# A nanobody against a phage tail assembly protein

A tryptophan stands out among the phenylalanines of this site on a phage tail assembly protein, a mostly helical surface with acidic residues alongside.

Target: MAITAEAPRGGLVEELGGISYTFVLRIKEIERFEDKHRGVFEFWDSFFERSSKPTSTEIKDLLALGLVGGGLKDQEADAIIEDCSPADYLRLYQIAQAVLGIAFMPDAFASEPKKKVTRKSKQGLKSVK

Starting nanobody: QVQLQESGGGLVQAGGSLRLSCAASGNISGIFYTGWYRQAPGKEREFVASIFGNGSTYYADSVKGRFTISRDNAKNTVYLQMNSLKPEDTAVYYCAVVTVRRGPIPIFEKYWGQGTQVTVSS

Predicted structure:
Amino acid sequence: MAITAEAPRGGLVEELGGISYTFVLRIKEIERFEDKHRGVFEFWDSFFERSSKPTSTEIKDLLALGLVGGGLKDQEADAIIEDCSPADYLRLYQIAQAVLGIAFMPDAFASEPKKKVTRKSKQGLKSVK
Amino acid sequence: QVQLQESGGGLVQAGGSLRLSCAASGNISGIFYTGWYRQAPGKEREFVASIFGNGSTYYADSVKGRFTISRDNAKNTVYLQMNSLKPEDTAVYYCAVVTVRRGPIPIFEKYWGQGTQVTVSS
Repeated sequence: MAITAEAPRGGLVEELGGISYTFVLRIKEIERFEDKHRGVFEFWDSFFERSSKPTSTEIKDLLALGLVGGGLKDQEADAIIEDCSPADYLRLYQIAQAVLGIAFMPDAFASEPKKKVTRKSKQGLKSVK
Repeated sequence: QVQLQESGGGLVQAGGSLRLSCAASGNISGIFYTGWYRQAPGKEREFVASIFGNGSTYYADSVKGRFTISRDNAKNTVYLQMNSLKPEDTAVYYCAVVTVRRGPIPIFEKYWGQGTQVTVSS
């Protein structure tokens, strides 16, 4: 039986290129996003609007910050996101929307059975506990 | 699939009160938050107030202290109590919900009501 890392409270575990990563957005990561782009609530609301949709740069920066909040260094997070191709964009869009929603209401996603946090899953490695 | 039915709009004199209702039906178990927005003629739609599934509320500065958002879970209805109404509150008021479905990754969807007119005369 495979041991599966569970996402931390307020976080999300998702696969990119067959490798599981942990995304967490805390206040510090959110402030870094807002310093470069727009207010994070306006950004999240834009996922649901016809105009002012999230840009690819905003999506990539948010996800890199999520990886940093999940424990990776800035350079590691940037490298992972930069290795993604346009074919990954819809997946990245979906992850970004989800990780922000979870950050706003972590308890809405807590307590449900889910994979454990996998902080070292760059080649399918799993982190436990 | 969530259906929203707004009600409670109308004509009221300045200083008066109205209560708007947003009744949700359909697959309502996944409602993540409910918001009220308004759009005056010739202006962009603007945020008014929201209530999240955990009960947290947020208000635009222009309505803070005058408007109160609340929820009746038994009726699946969100209310906007509007007190001390001013002519500048005149607008079509829209209810919107964002739902979430659990899965390998959460899926969020937004649904809008059709709007209810509020007119505040001096």

The structures and outcomes here express how a prediction model sees the interface, and none comes from an experiment. Numbering runs sequentially along each chain, not by an antibody scheme. Target residues are labelled as such; all others are the nanobody's. Each mutant is made from, and compared with, the running best, initially the starting nanobody.

## The CDR3 tip and its neighbours

What happens with p.Arg102Phe and p.Pro104Thr in CDR3?

Prediction: Binding is expected to stay about level, so the starting design remains the running best. Phe102 still lies against target Phe109 but cannot make arginine's hydrogen bond to the backbone of target Ala108, suggesting that bond is dispensable. Position 104 only grazes target Glu14 either way.

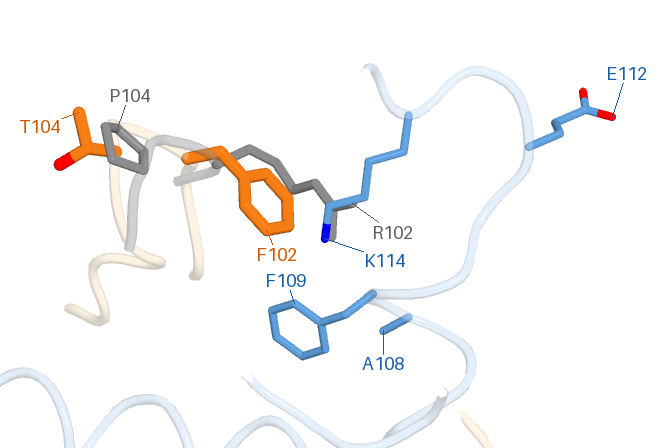
Replacements p.Arg102Phe and p.Pro104Thr near target Ala108 and Phe109, with old side chains gray, new ones orange and target residues blue. Here and below, any dashes link polar atoms that lie close in one sampled model; only those that persist from model to model count as bonds in the text.

How do p.Pro104Lys and p.Pro106Val fare in the same loop?

Prediction: The pair is predicted to impair binding. Lys104 finds no lasting partner, and Val106 keeps target Ala98 and Phe109 but loses target Ile102. Neighbouring Ile105 leaves target Gln94, Ile95 and Ala98. Prolines restrict the backbone, so removing both may loosen the loop.

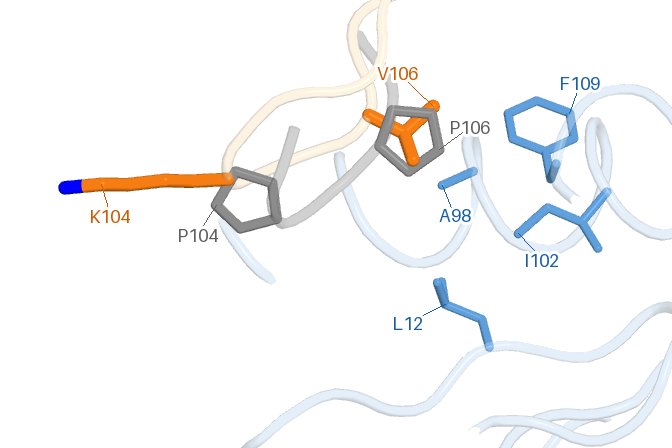
Replacements p.Pro106Val and p.Pro104Lys with target Ala98, Ile102 and Phe109.

What about p.Phe32Val in CDR1, p.Gly53Ile in CDR2 and p.Pro106Ala in CDR3?

Prediction: This mutant is predicted to diminish binding. Phe32 spans target Trp44, Gly101, Met105 and Phe109, whereas valine reaches only the methionine. Ala106 gives up target Ala98 and Ile102. Ile53 settles against target Met105, apparently too little to offset the lost hydrophobic coverage.

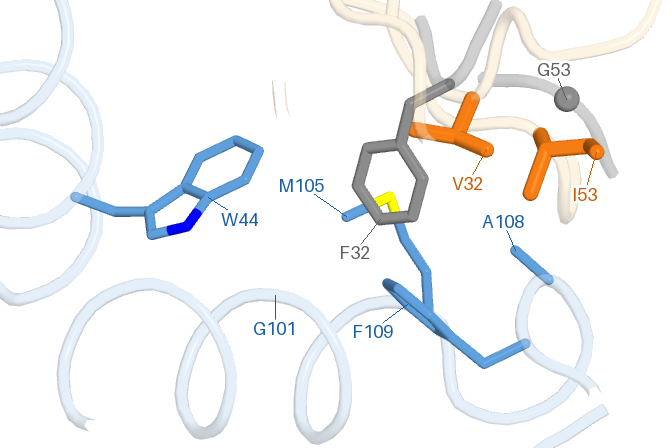
Replacements p.Phe32Val and p.Gly53Ile with target Trp44, Gly101, Met105 and Phe109.

## The hydrophobic centre and its borders

What follows from p.Ile105Thr and p.Phe108Thr in CDR3?

Prediction: Together they are predicted to impair binding severely, and the nanobody cannot be placed reliably. In the running best, Phe108 nestles among target Trp44, Phe48, Gln97, Ala98 and Phe109, while Ile105 covers target Gln94, Ile95 and Ala98. Small, polar threonines probably cannot fill this largely greasy surface.

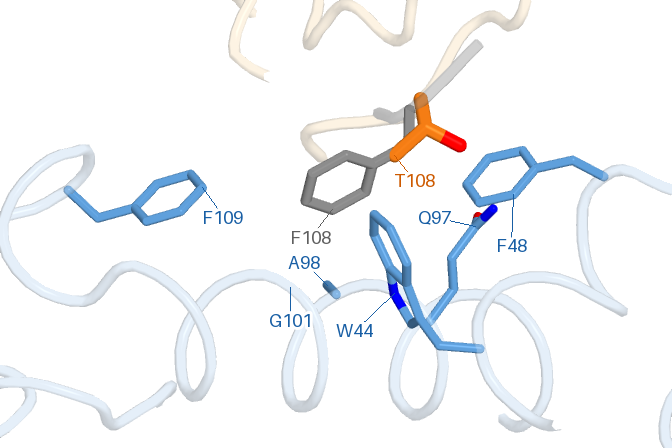
Replacement p.Phe108Thr, laid onto the earlier design's pose, with target Trp44, Phe48 and Phe109.

How does the nanobody take p.Phe52Leu in CDR2 with p.Arg102Lys and p.Lys110Tyr in CDR3?

Prediction: The combination is predicted to diminish binding sharply, leaving no trustworthy arrangement to inspect. It removes the ring resting on target Met105, the arginine bonded to target Ala108, and Lys110's salt bridges to target Asp45 and Glu49. Losing that charge pairing is a plausible cause, though not an isolated one.

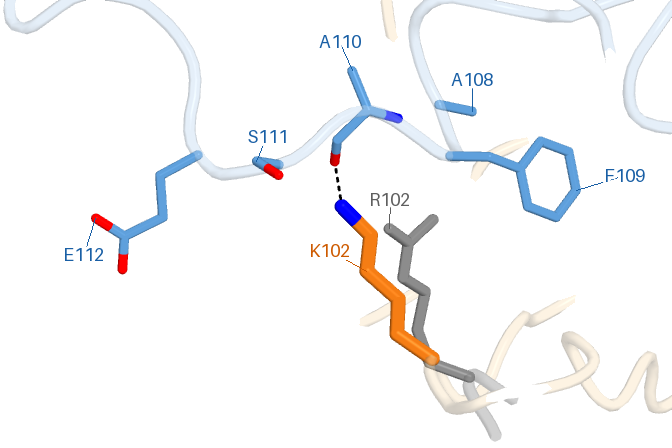
Replacement p.Arg102Lys near target Ala108 and Phe109.

What comes of p.Phe32Val, p.Gly53Trp and p.Ile105Val, one in each loop?

Prediction: They are predicted to impair binding. Val32 again misses target Trp44, Gly101 and Phe109, and Val105 trades target Ala98 for target Glu14. Bulky Trp53 reaches target Met105, Asp107 and Ala108, but the nanobody moves, pulling Tyr33 off target Trp44 and Val98 off target Phe48. Contacts at the edge may not repay losses at the centre.

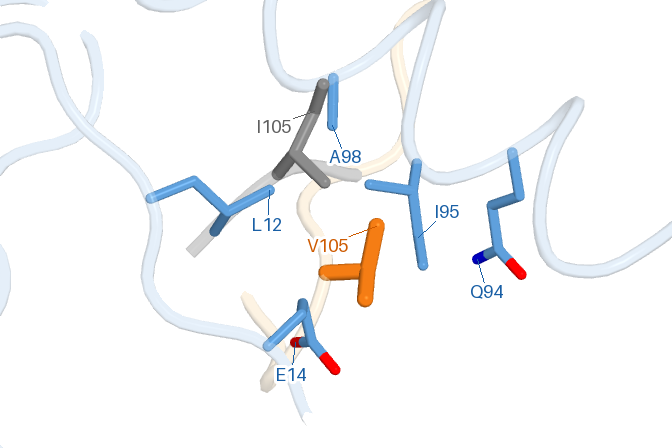
Replacement p.Ile105Val with target Glu14, Gln94, Ile95 and Ala98.

## CDR2 and the flanks of CDR3

What do p.Tyr58Asn in CDR2 and p.Arg102Lys in CDR3 do?

Prediction: The pair is predicted to improve binding and becomes the running best. Asn58 brushes target Phe41, where tyrosine had no regular partner, while Lys102 lets go of target Ala108 and Phe109. These contacts do not explain the gain, but lysine at 102 alone seems unlikely to account for the earlier steep drop.

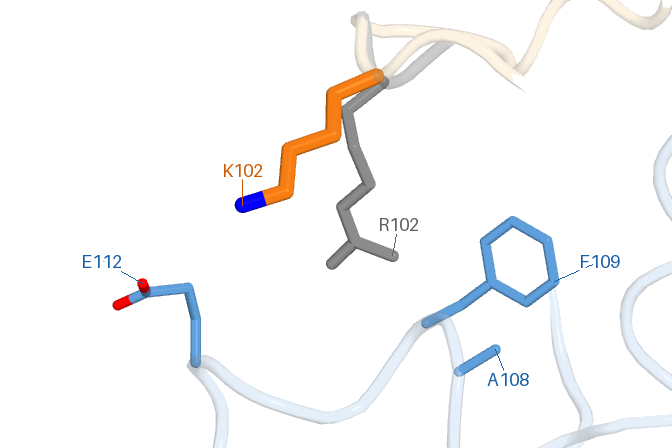
Replacement p.Arg102Lys near target Ala108 and Phe109.

And p.Val98Ile, p.Val100Tyr and p.Lys110Arg, all in CDR3?

Prediction: This trio is predicted to boost binding and is carried forward. Ile98 stays on target Phe48, and Tyr100 extends from target Phe109 to target Ala108. Arg110 keeps the salt bridge to target Glu49, drops the one to target Asp45 and hydrogen-bonds to the backbone of target Phe48. As the nanobody resettles, Tyr33 disengages. Larger side chains of similar character may fit more snugly, though none earns the credit alone.

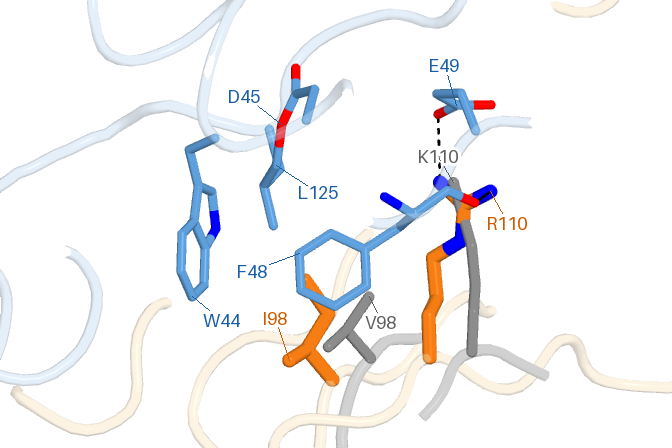
Replacements p.Lys110Arg and p.Val98Ile with target Trp44, Asp45, Phe48 and Glu49.

## Around nanobody position 105

What is the effect of p.Gly30Ser in CDR1 with p.Ile105Leu in CDR3?

Prediction: The mutant is predicted to diminish binding. Position 30 stays clear of the target. Leu105 adds target Ile95 and Ala98 to isoleucine's partners, target Glu14 and Gln94, but the nanobody repositions and Phe108 leaves target Gly101. Touching more need not mean fitting better.

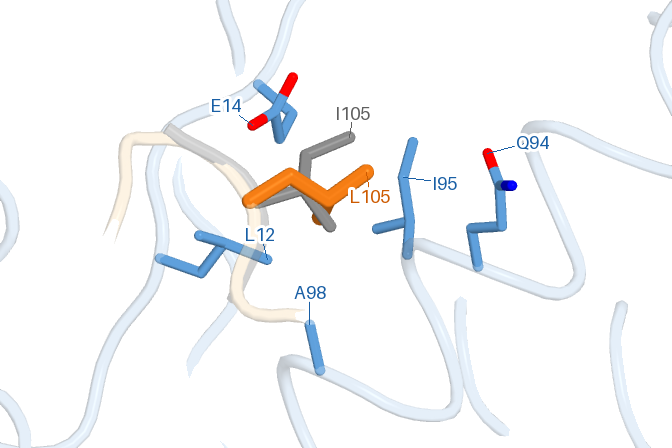
Replacement p.Ile105Leu with target Glu14, Gln94, Ile95 and Ala98.

What if p.Ile105Leu comes with p.Ile28Thr in CDR1?

Prediction: This pairing, too, is predicted to impair binding. Position 28 is out of contact before and after. Leu105 now also reaches target Leu12, and Phe108 again loses target Gly101. The shared leucine is the natural suspect.

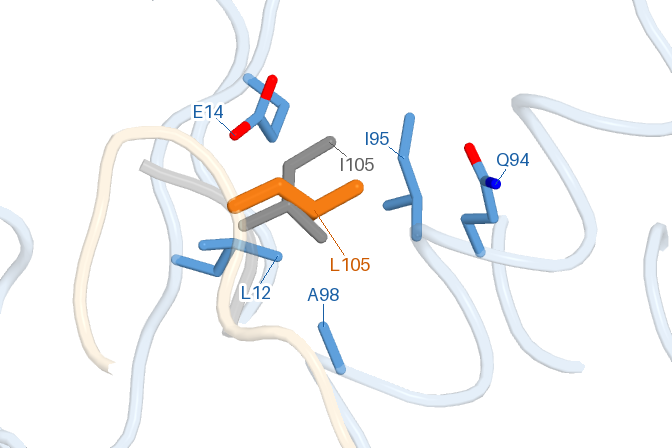
Replacement p.Ile105Leu with target Leu12, Glu14, Gln94, Ile95 and Ala98.

How does p.Ile105Leu fare alongside p.Gly53Ala and p.Tyr100Val?

Prediction: These replacements are predicted to diminish binding. Ala53 leans on target Met105 and Leu105 adds target Ile95, but Val100 loses target Ala108 and Pro106 slips off target Ile102. Every leucine mutant at 105 shifts the nanobody, so isoleucine's branching near the backbone may suit the loop better, though leucine is never tested alone.

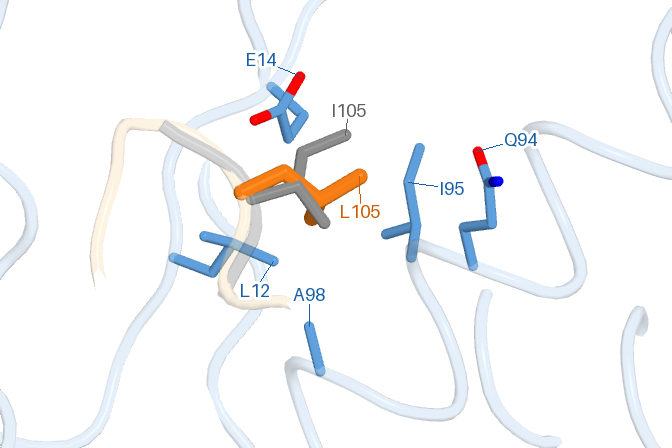
Replacement p.Ile105Leu with target Glu14, Gln94 and Ile95.

## CDR2, CDR1 and the adjoining surface

What results from p.Asn54Leu in CDR2 and p.Pro106Leu in CDR3?

Prediction: They are predicted to impair binding greatly, and the nanobody docks differently. Position 54 moves from the fringe of target Met105 to target Tyr93, Gln94 and Gln97. Position 106 abandons target Ile102 and Phe109 for target Asp45 and Phe48. The original fit may depend on compact proline, the small polar asparagine, or both.

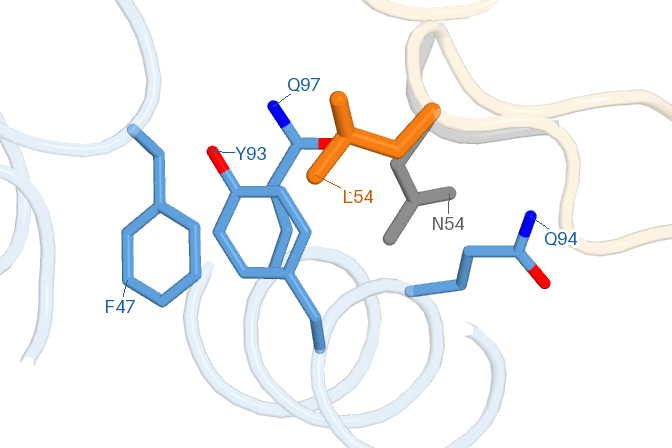
Replacement p.Asn54Leu near target Tyr93, Gln94 and Gln97, with the old binder laid onto the new pose.

What about p.Tyr33Ser in CDR1 and p.Ser56Arg in CDR2?

Prediction: The pair is predicted to improve binding and joins the running best. Neither old residue holds the target, nor does Ser33, and Arg56 only skims target Phe104. With a shift, Phe32 regains target Phe109, Phe52 meets target Phe41, and framework Tyr37 hydrogen-bonds to target Asp45. Removing tyrosine's bulk may ease the fit, but the same contacts appear in a less favored mutant, so they cannot fully explain the gain.

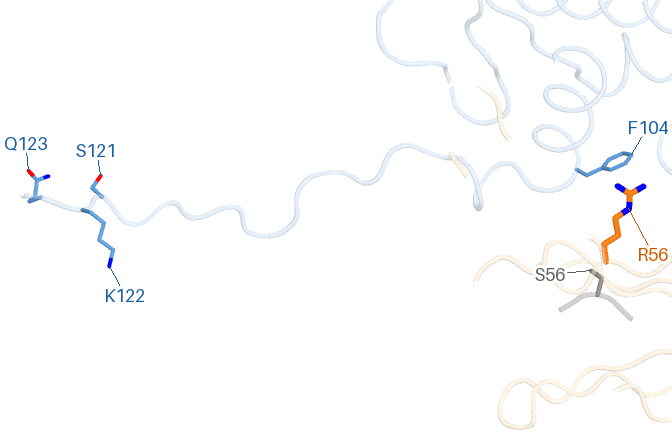
Replacement p.Ser56Arg near target Phe104.

How do p.Phe32Leu, p.Asn54Asp and p.Ile98Leu, one per loop, turn out?

Prediction: This set is predicted to diminish binding steeply. Leu32 retains only target Met105. Asn54 now touches that methionine and hydrogen-bonds to the backbone of target Phe104; Asp54 does neither, perhaps because its side chain cannot donate that bond. Leu98 preserves contact with target Trp44 and Phe48, although Arg110 loses its backbone hydrogen bond.

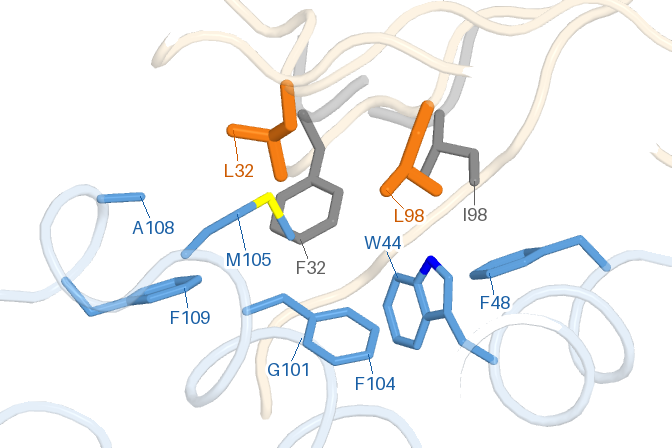
Replacements p.Phe32Leu and p.Ile98Leu with target Trp44, Phe48, Met105 and Phe109.

What happens with p.Phe32Thr in CDR1 and p.Asn54Lys in CDR2?

Prediction: The mutant is predicted to impair binding heavily. Thr32, like valine and leucine, loses target Trp44, Gly101 and Phe109. Lys54 exchanges target Phe104 and Met105 for a salt bridge to target Asp107, which apparently cannot compensate.

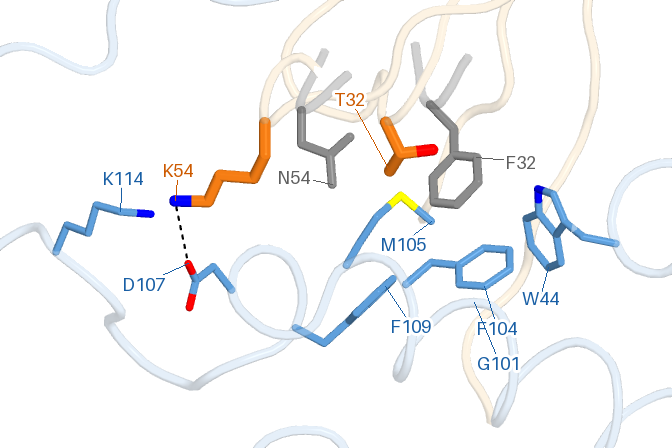
Replacements p.Phe32Thr and p.Asn54Lys with target Trp44, Phe104, Met105, Asp107 and Phe109.

## The whole interface

The overall best carries p.Tyr33Ser, p.Ser56Arg, p.Tyr58Asn, p.Val98Ile, p.Val100Tyr, p.Arg102Lys and p.Lys110Arg. It is predicted to bind far better than the start, through a confidently modelled interface.

Final nanobody: QVQLQESGGGLVQAGGSLRLSCAASGNISGIFSTGWYRQAPGKEREFVASIFGNGRTNYADSVKGRFTISRDNAKNTVYLQMNSLKPEDTAVYYCAVITYRKGPIPIFERYWGQGTQVTVSS

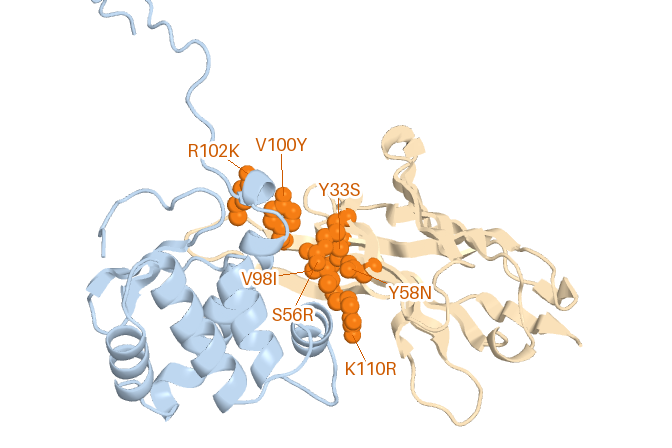
The final complex, with the target pale blue, the binder pale orange and side chains that differ from the start as orange spheres.

The predictions favor aromatic rings at nanobody positions 32 and 108, both meeting target Trp44 and Phe109. Around them they favor hydrophobic cover: Phe52 on target Phe41, Phe104 and Met105, Ile98 on target Trp44 and Phe48, Tyr100 on target Phe109, and Pro106 on target Ala98 and Ile102. At the rim, they favor Asn54 donating to the target backbone and a positive residue at 110 facing target Asp45 and Glu49. Position 102 appears tolerant.

Because replacements always come in groups, these preferences are inferences. The predictions argue against shrinking the central rings, replacing Pro106 or Ile105, enlarging Gly53, putting a charged or greasy side chain at 54, and removing the charge at 110.